Student: The target is a DUF488 domain-containing protein, with this sequence: MTVVERRLWTIGFTKKSAEHFFNSLRDAGVKRLIDVRLNNISQLAGFAKRDDLRFFLKDLAGIEYSHLLDLAPLEGMLDAYKKKRISWAAYELQFLQLMRDRRIEEVLPRELFDASCLLCSEDTPHHCHRRLVAEYLQGHWKDFSVRHLR

The starting nanobody is: QVQLQESGGGLVQAGGSLRVSCAASGRISSFAYIAWFRQAPGKEREFLAAMARSGATKYGDSVRGRFTISRDYAKNSVDLQLDGLRPEDTAVYYCAARTPYNYGMAPEDYLYWGQGTQVTVSS

Backbone model:
Amino acid sequence: MTVVERRLWTIGFTKKSAEHFFNSLRDAGVKRLIDVRLNNISQLAGFAKRDDLRFFLKDLAGIEYSHLLDLAPLEGMLDAYKKKRISWAAYELQFLQLMRDRRIEEVLPRELFDASCLLCSEDTPHHCHRRLVAEYLQGHWKDFSVRHLR
Amino acid sequence: QVQLQESGGGLVQAGGSLRVSCAASGRISSFAYIAWFRQAPGKEREFLAAMARSGATKYGDSVRGRFTISRDYAKNSVDLQLDGLRPEDTAVYYCAARTPYNYGMAPEDYLYWGQGTQVTVSS
């Protein structure tokens, strides 16, 4: 047997039907959805509310749900970005520094992220901290591949 | 083996401040989350704040902007600074700990509990 590559995906729920969202996770072979949102109880898409999402993941796809506060932005930086008080470039630098300060690669077990998918609300990963988390972890854990589900 | 003990409660006038502290007999950094709850007479335990092992924090809606959770490695403690206290903040304040990495806000999510410290706010 050769080296086994570990898999980390990302997904957003905006502009996706529930059918598309859950089929994407199942077809990819996702075993755990890791919610990196700061707030997950009030959402525009009903299926993405924490309790409903946990139920649907388990019963429809056999997927475990976890919410990791360690991977969420600070309220202040998220608010500043949403209100256009800072650019994405500034937010990205601050968020990556936050991940370094929290030492997420040291305090979270790498096994938790194998066959796992990071969840945030945004449609695309470009301006979403889920991409930043994925790239940060891949930079520290070289045996992980990152794929962004559409 | 790990025990949690709260301290710092007491009587304070409305508008005042207190700091409550949660000390652990083992390393407090071994828990994924340390949280503060409170329970007023006749009410359910209410989530106030949590700190993840990474230092990430989350606050309950009722204490937004008034309470601050912090960690003191030298004292092996997680503290809650209570500012702008009101009579309705009168309660027993509890420290709790959770080992799974999945974040939780419900009392049922926490396995380890201290005995509580009374905070009484007079008008």

Tutor: All structures and binding effects here are computed, and confirming them would take experiments.

Student: Numbering each chain sequentially, what does p.Tyr103Arg in the binder's CDR3 do?

Tutor: Predicted affinity falls sharply, so the starting design remains our baseline. Binder Tyr103 rests against target His67 and Leu69, and its backbone hydrogen-bonds to that of His67. With arginine, the binder has no reliable placement. A flexible, charged side chain is probably a poor replacement for the ring's packing surface.

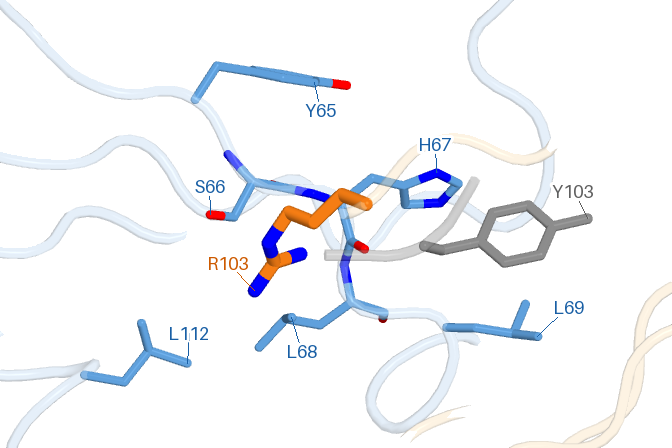
p.Tyr103Arg is overlaid on the earlier pose near target His67 and Leu69, with the old side chain gray, the new one orange and target residues blue. Each close-up shows one of several predicted models, with close polar atoms joined by dashes; the description keeps to bonds found in a majority of the models.

Student: What about p.Ala56Arg in CDR2 with p.Asn102Lys in CDR3?

Tutor: The calculation strongly disfavors the pair. In the baseline, binder Ala56 sits against target Leu69 and Arg102, while binder Asn102 contacts target Ser66 and hydrogen-bonds to the His67 backbone. The new complex is too uncertain to describe. These long, positive side chains may bring crowding or charge repulsion, but their effects cannot be separated.

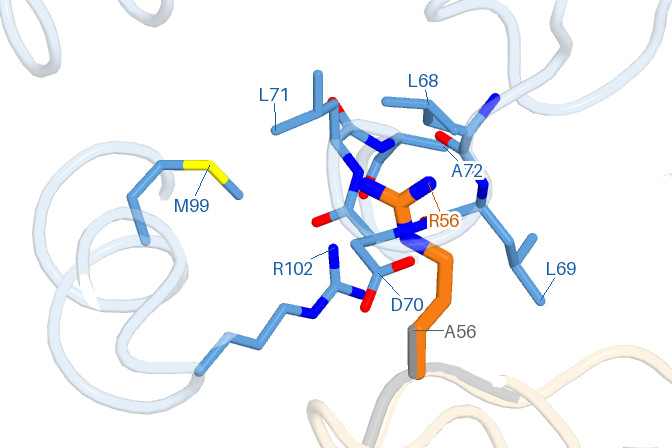
p.Ala56Arg is placed on the earlier pose beside target Leu69, Asp70 and Arg102.

Student: How does p.Lys58Asp in CDR2 fare?

Tutor: Predicted affinity rises greatly, and this design becomes the baseline. Binder Lys58 hydrogen-bonds to target Asn39 and the Leu38 backbone, and leans on Leu69. Aspartate keeps only the Leu69 contact, while binder Tyr101 gains a hydrogen bond to the backbone of target Val107. A shorter or negative side chain may suit this spot, though the contacts alone do not explain so large a gain.

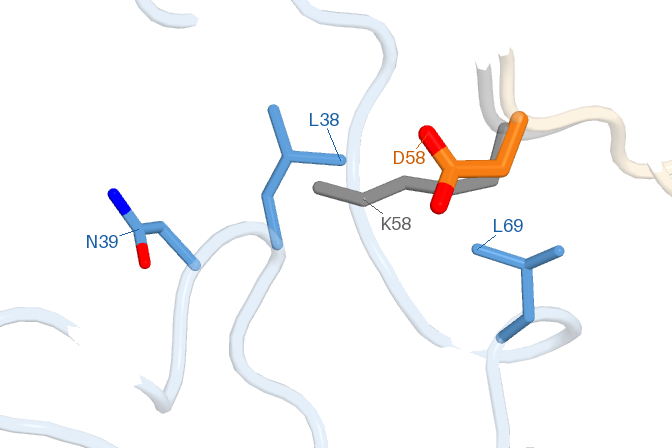
p.Lys58Asp is shown with target Leu38, Asn39 and Leu69.

Student: And p.Asp58Gly together with p.Tyr101Lys in CDR3?

Tutor: That design is heavily disfavored. Binder Tyr101 lies against target Leu108 and Pro109 and hydrogen-bonds to Ser66 and Val107. Lysine merely grazes target Leu112, and glycine hardly reaches Leu69. The binder shifts: its Met105 meets target His67 and Leu69, and its Asp109 forms a salt bridge with target Arg54. Meanwhile, packing against target Arg102 and Ser66 disappears, as does a salt bridge from binder Arg64 to target Glu75. Taking a ring off a hydrophobic patch is a plausible cause, but glycine may contribute.

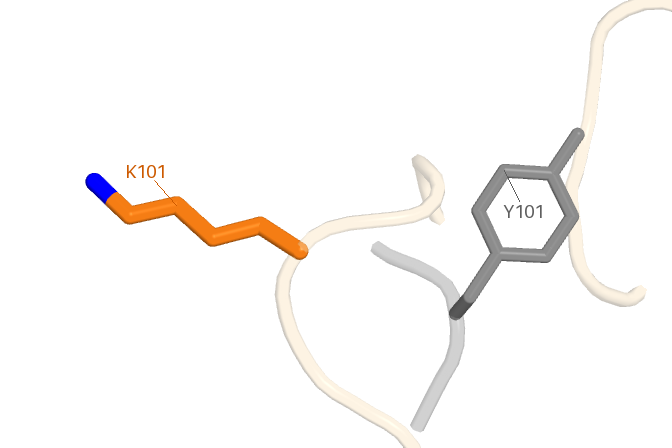
p.Tyr101Lys is shown with the old binder overlaid on the new pose and no target residue near enough to draw.

Student: What happens with p.Tyr33Trp in CDR1 plus p.Tyr103Met?

Tutor: Predicted affinity drops steeply. Binder Tyr33 touches target Leu69 and hydrogen-bonds to its backbone and to Asp70, while binder Tyr103 covers target His67 and Leu69. No dependable binding arrangement emerges for the variant. Tryptophan is bulkier and lacks the hydroxyl, and methionine lacks the flat ring, so either could spoil the fit.

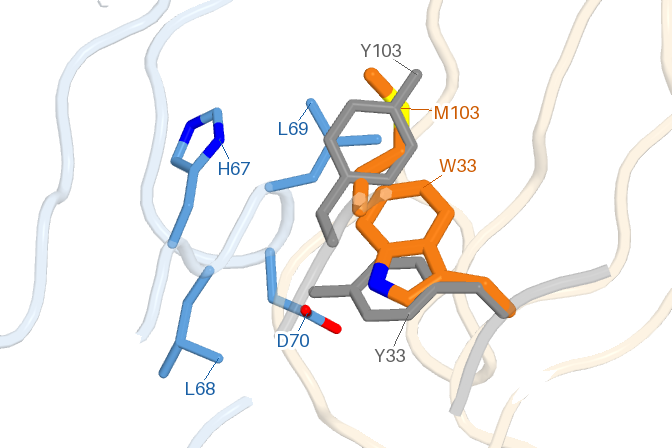
p.Tyr33Trp and p.Tyr103Met are superimposed on the earlier pose near target His67, Leu68, Leu69 and Asp70.

Student: What does p.Asn102Asp do in CDR3?

Tutor: The calculation favors it, and it joins Asp58 in the baseline. Aspartate is about the size of asparagine and preserves both the contact with target Ser66 and the hydrogen bond to the His67 backbone. Its negative charge adds a salt bridge with target Arg54. The likely benefit is a new charge pairing that leaves the existing fit intact.

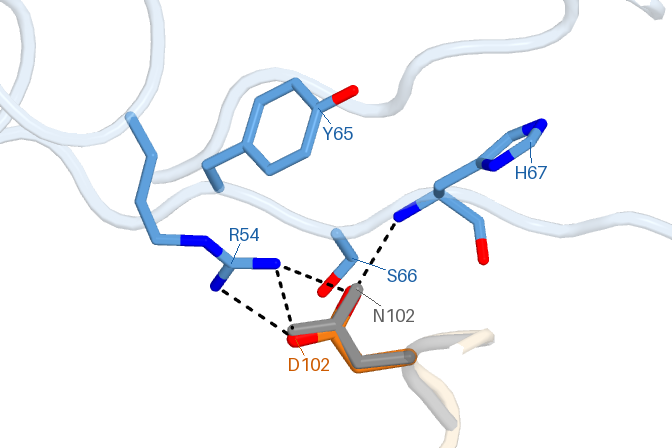
p.Asn102Asp appears with target Arg54, Ser66 and His67.

Student: How about p.Tyr33Met?

Tutor: There is a large fall in predicted affinity. Methionine only brushes target Leu69 and makes neither of tyrosine's hydrogen bonds to Leu69 and Asp70. Binder Tyr101 also loses its hydrogen bonds to target Ser66 and Val107, which suggests that this CDR1 tyrosine helps keep CDR3 seated.

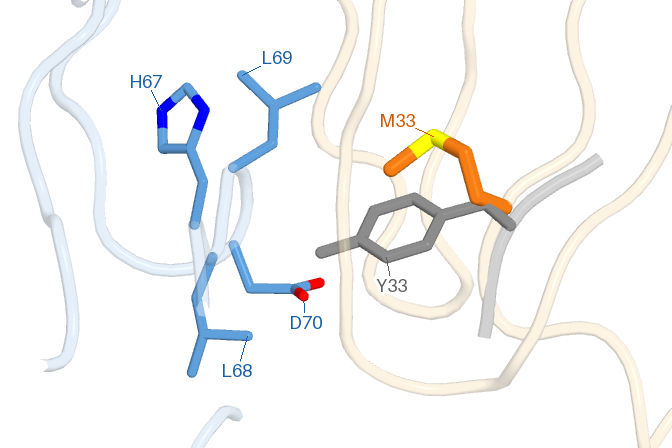
p.Tyr33Met is drawn beside target His67, Leu69 and Asp70.

Student: What comes of p.Ser54Ala in CDR2 with p.Pro100Thr in CDR3?

Tutor: Predicted affinity rises, and both substitutions enter the baseline. Alanine gives up serine's side-chain hydrogen bond to target Asp70, keeps the backbone bond and the packing against Asp70 and Arg102, and reaches Val107. The backbones of binder Arg53, Gly55 and Ala56 now also bond to Asp70. In exchange, binder Tyr33 loses its bond to Asp70, and binder Ala56 and Asp58 lose their packing against target Arg102 and Leu69, respectively.

Removing the hydroxyl may let the loop's backbone cradle the target carboxylate. Neither proline nor threonine at binder position 100 makes a lasting target contact, but that change could alter CDR3's shape, so the credit belongs to the pair.

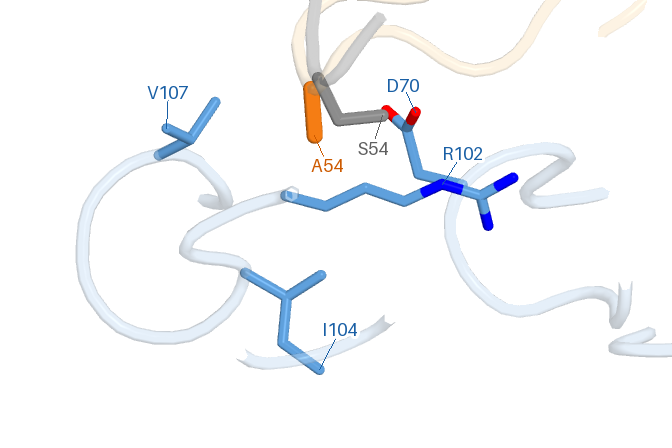
p.Ser54Ala is shown among target Asp70, Arg102, Ile104 and Val107.

Student: What is the effect of p.Tyr33His?

Tutor: It is disfavored by the calculation. In this baseline, binder Tyr33 hydrogen-bonds to the backbones of target His67 and Leu69 and rests on Leu69. Histidine holds no consistent contact, and binder Tyr101 loses its backbone bond to target Ser66. The smaller ring is probably too short to span the gap.

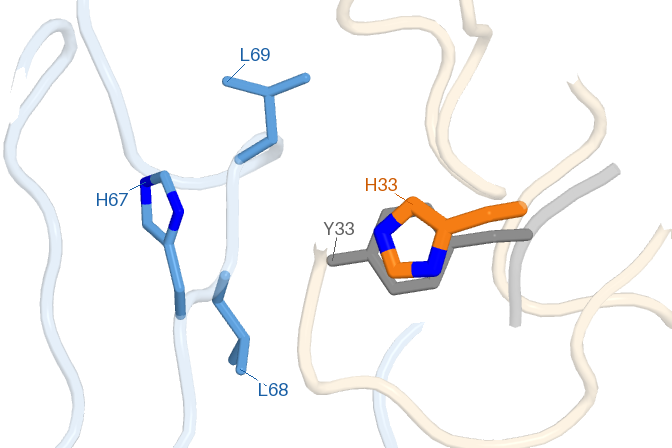
p.Tyr33His appears next to target His67, Leu68 and Leu69.

Student: And p.Tyr103Asp?

Tutor: Predicted affinity falls a long way. Aspartate still touches target His67, and its backbone bonds to target Arg54, but tyrosine's backbone pairing with His67 and packing against Leu69 are gone. Binder Asp102 loses its salt bridge and sits near the similarly charged target Glu64, while binder Tyr101 loses its contacts with target Ser66 and Leu108. An acid is thus favored at binder position 102 yet seems to unsettle the loop one position along.

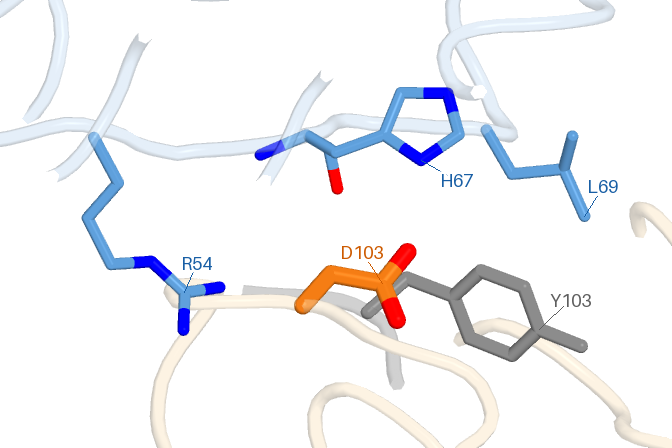
p.Tyr103Asp is drawn with target Arg54, His67 and Leu69.

Student: How does p.Ala106Ser in CDR3 compare?

Tutor: Predicted affinity is essentially unchanged, and the baseline keeps alanine. Neither side chain has a persistent contact with the target, so the added hydroxyl presumably has little to offer or disturb.

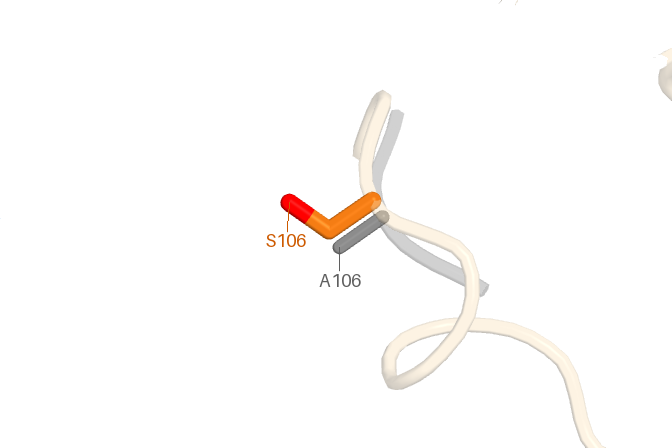
p.Ala106Ser is shown with no target residue close enough to include.

Student: What about combining p.Ala56Trp and p.Tyr101Asp?

Tutor: The combination is strongly disfavored. Binder Ala56 fits against target Leu69 and Asp70 and bonds to Asp70 through its backbone, while binder Tyr101 covers target Leu108, Pro109 and Leu112. The variant cannot be positioned with confidence. Tryptophan may crowd CDR2, and aspartate would put a charge against a hydrophobic patch, but neither explanation is tested alone.

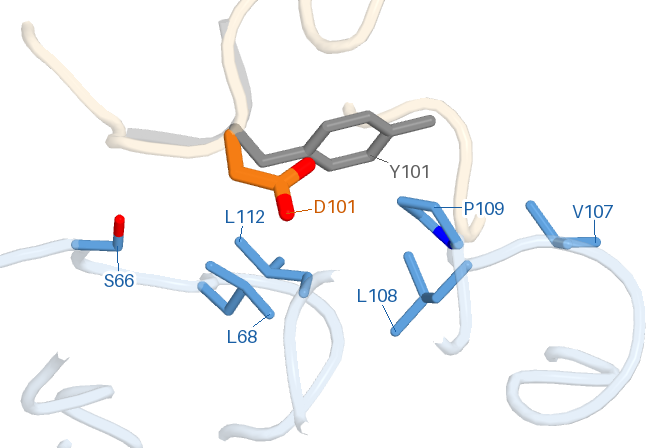
p.Tyr101Asp is overlaid on the earlier pose near target Leu108, Pro109 and Leu112.

Student: What does p.Tyr33Phe give?

Tutor: Predicted affinity falls. Phenylalanine keeps the ring but lacks the hydroxyl, so the hydrogen bonds to the backbones of target His67 and Leu69 vanish, leaving only faint contact. Binder Arg53 gains a bond to the backbone of target Val107, apparently too little to compensate. This is the cleanest evidence that the hydroxyl itself matters.

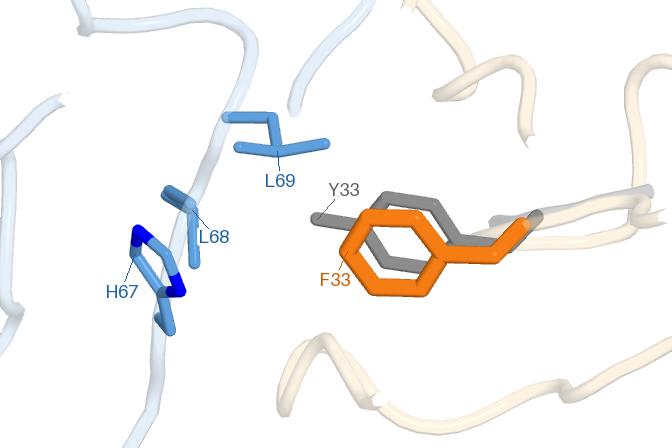
p.Tyr33Phe is shown alongside target His67, Leu68 and Leu69.

Student: And p.Ala54Ser with p.Thr99Ser in CDR3?

Tutor: The calculation disfavors this design. Binder Ser54 regains its side-chain bond to target Asp70 but loses alanine's contact with Val107. Binder Asp58 returns to target Leu69, while binder Arg53, Gly55 and Ala56 lose their backbone bonds to Asp70. This reversal supports the idea that serine competes with its own loop for the carboxylate. Binder position 99 has no stable target contact either way, although an indirect effect remains possible.

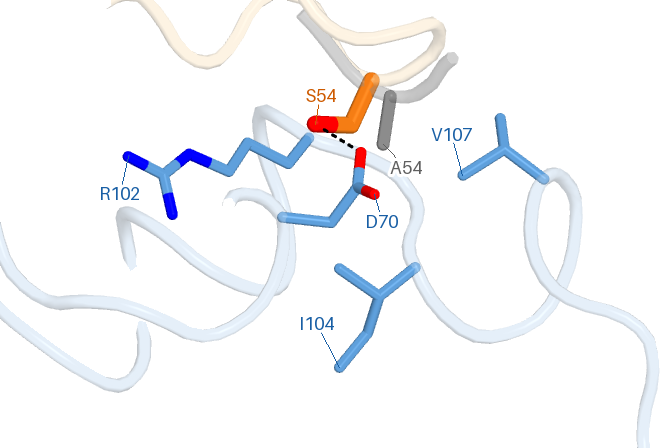
p.Ala54Ser appears among target Asp70, Arg102, Ile104 and Val107.

Student: What happens with p.Thr57Leu in CDR2 and p.Tyr101Leu?

Tutor: Together they lower predicted affinity. Binder position 57 only skims target Leu69 with either side chain. Binder Leu101 keeps the contact with target Pro109 but loses tyrosine's packing against Leu108 and Leu112 and its backbone bond to Ser66. Hydrophobicity alone may be insufficient without the ring's breadth, though the two substitutions are not separated.

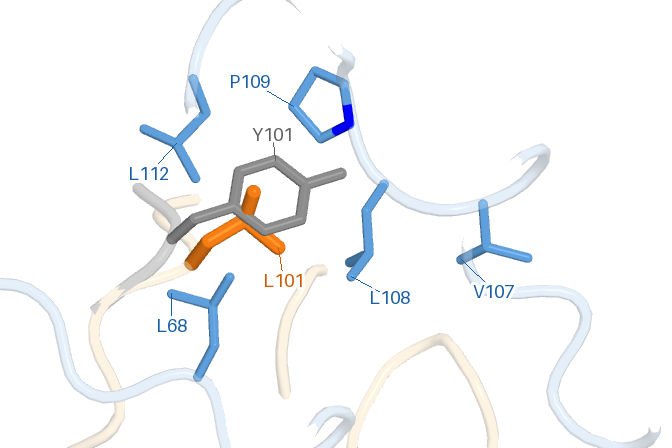
p.Tyr101Leu is drawn near target Leu108, Pro109 and Leu112.

Student: Which design is best overall?

Tutor: The one carrying p.Ser54Ala, p.Lys58Asp, p.Pro100Thr and p.Asn102Asp. Its predicted affinity is far above that of the starting nanobody, and its interface is modelled with confidence. Its sequence is: QVQLQESGGGLVQAGGSLRVSCAASGRISSFAYIAWFRQAPGKEREFLAAMARAGATDYGDSVRGRFTISRDYAKNSVDLQLDGLRPEDTAVYYCAARTTYDYGMAPEDYLYWGQGTQVTVSS

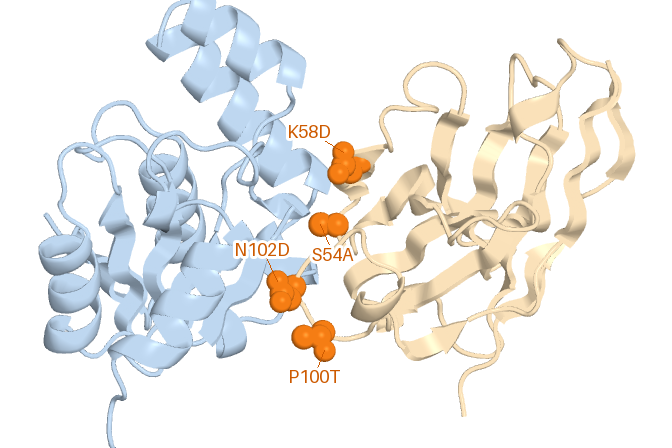
The whole final complex shows the target in pale blue and the binder in pale orange, with side chains that differ from the start as orange spheres.

Student: So what does this target want from a binder?

Tutor: The predictions favor tyrosine at binder positions 33, 101 and 103. Tyr33 reaches the backbone of target His67 and Leu69 with its hydroxyl, Tyr101 covers the hydrophobic patch of target Leu108, Pro109 and Leu112, and Tyr103 lies against target His67 and Leu69 while pairing with the His67 backbone.

They also favor small residues at binder positions 54 to 56, where the CDR2 backbone gathers around target Asp70, and aspartate at binder position 102 to meet target Arg54. Aspartate is preferred to lysine at binder position 58, for less clear reasons.

They argue against replacing any of those tyrosines, even with another aromatic residue at position 33. Bulky side chains at binder position 56, serine at 54, a charge at 101 and lysine at 102 also look best avoided, although that evidence comes only from paired substitutions.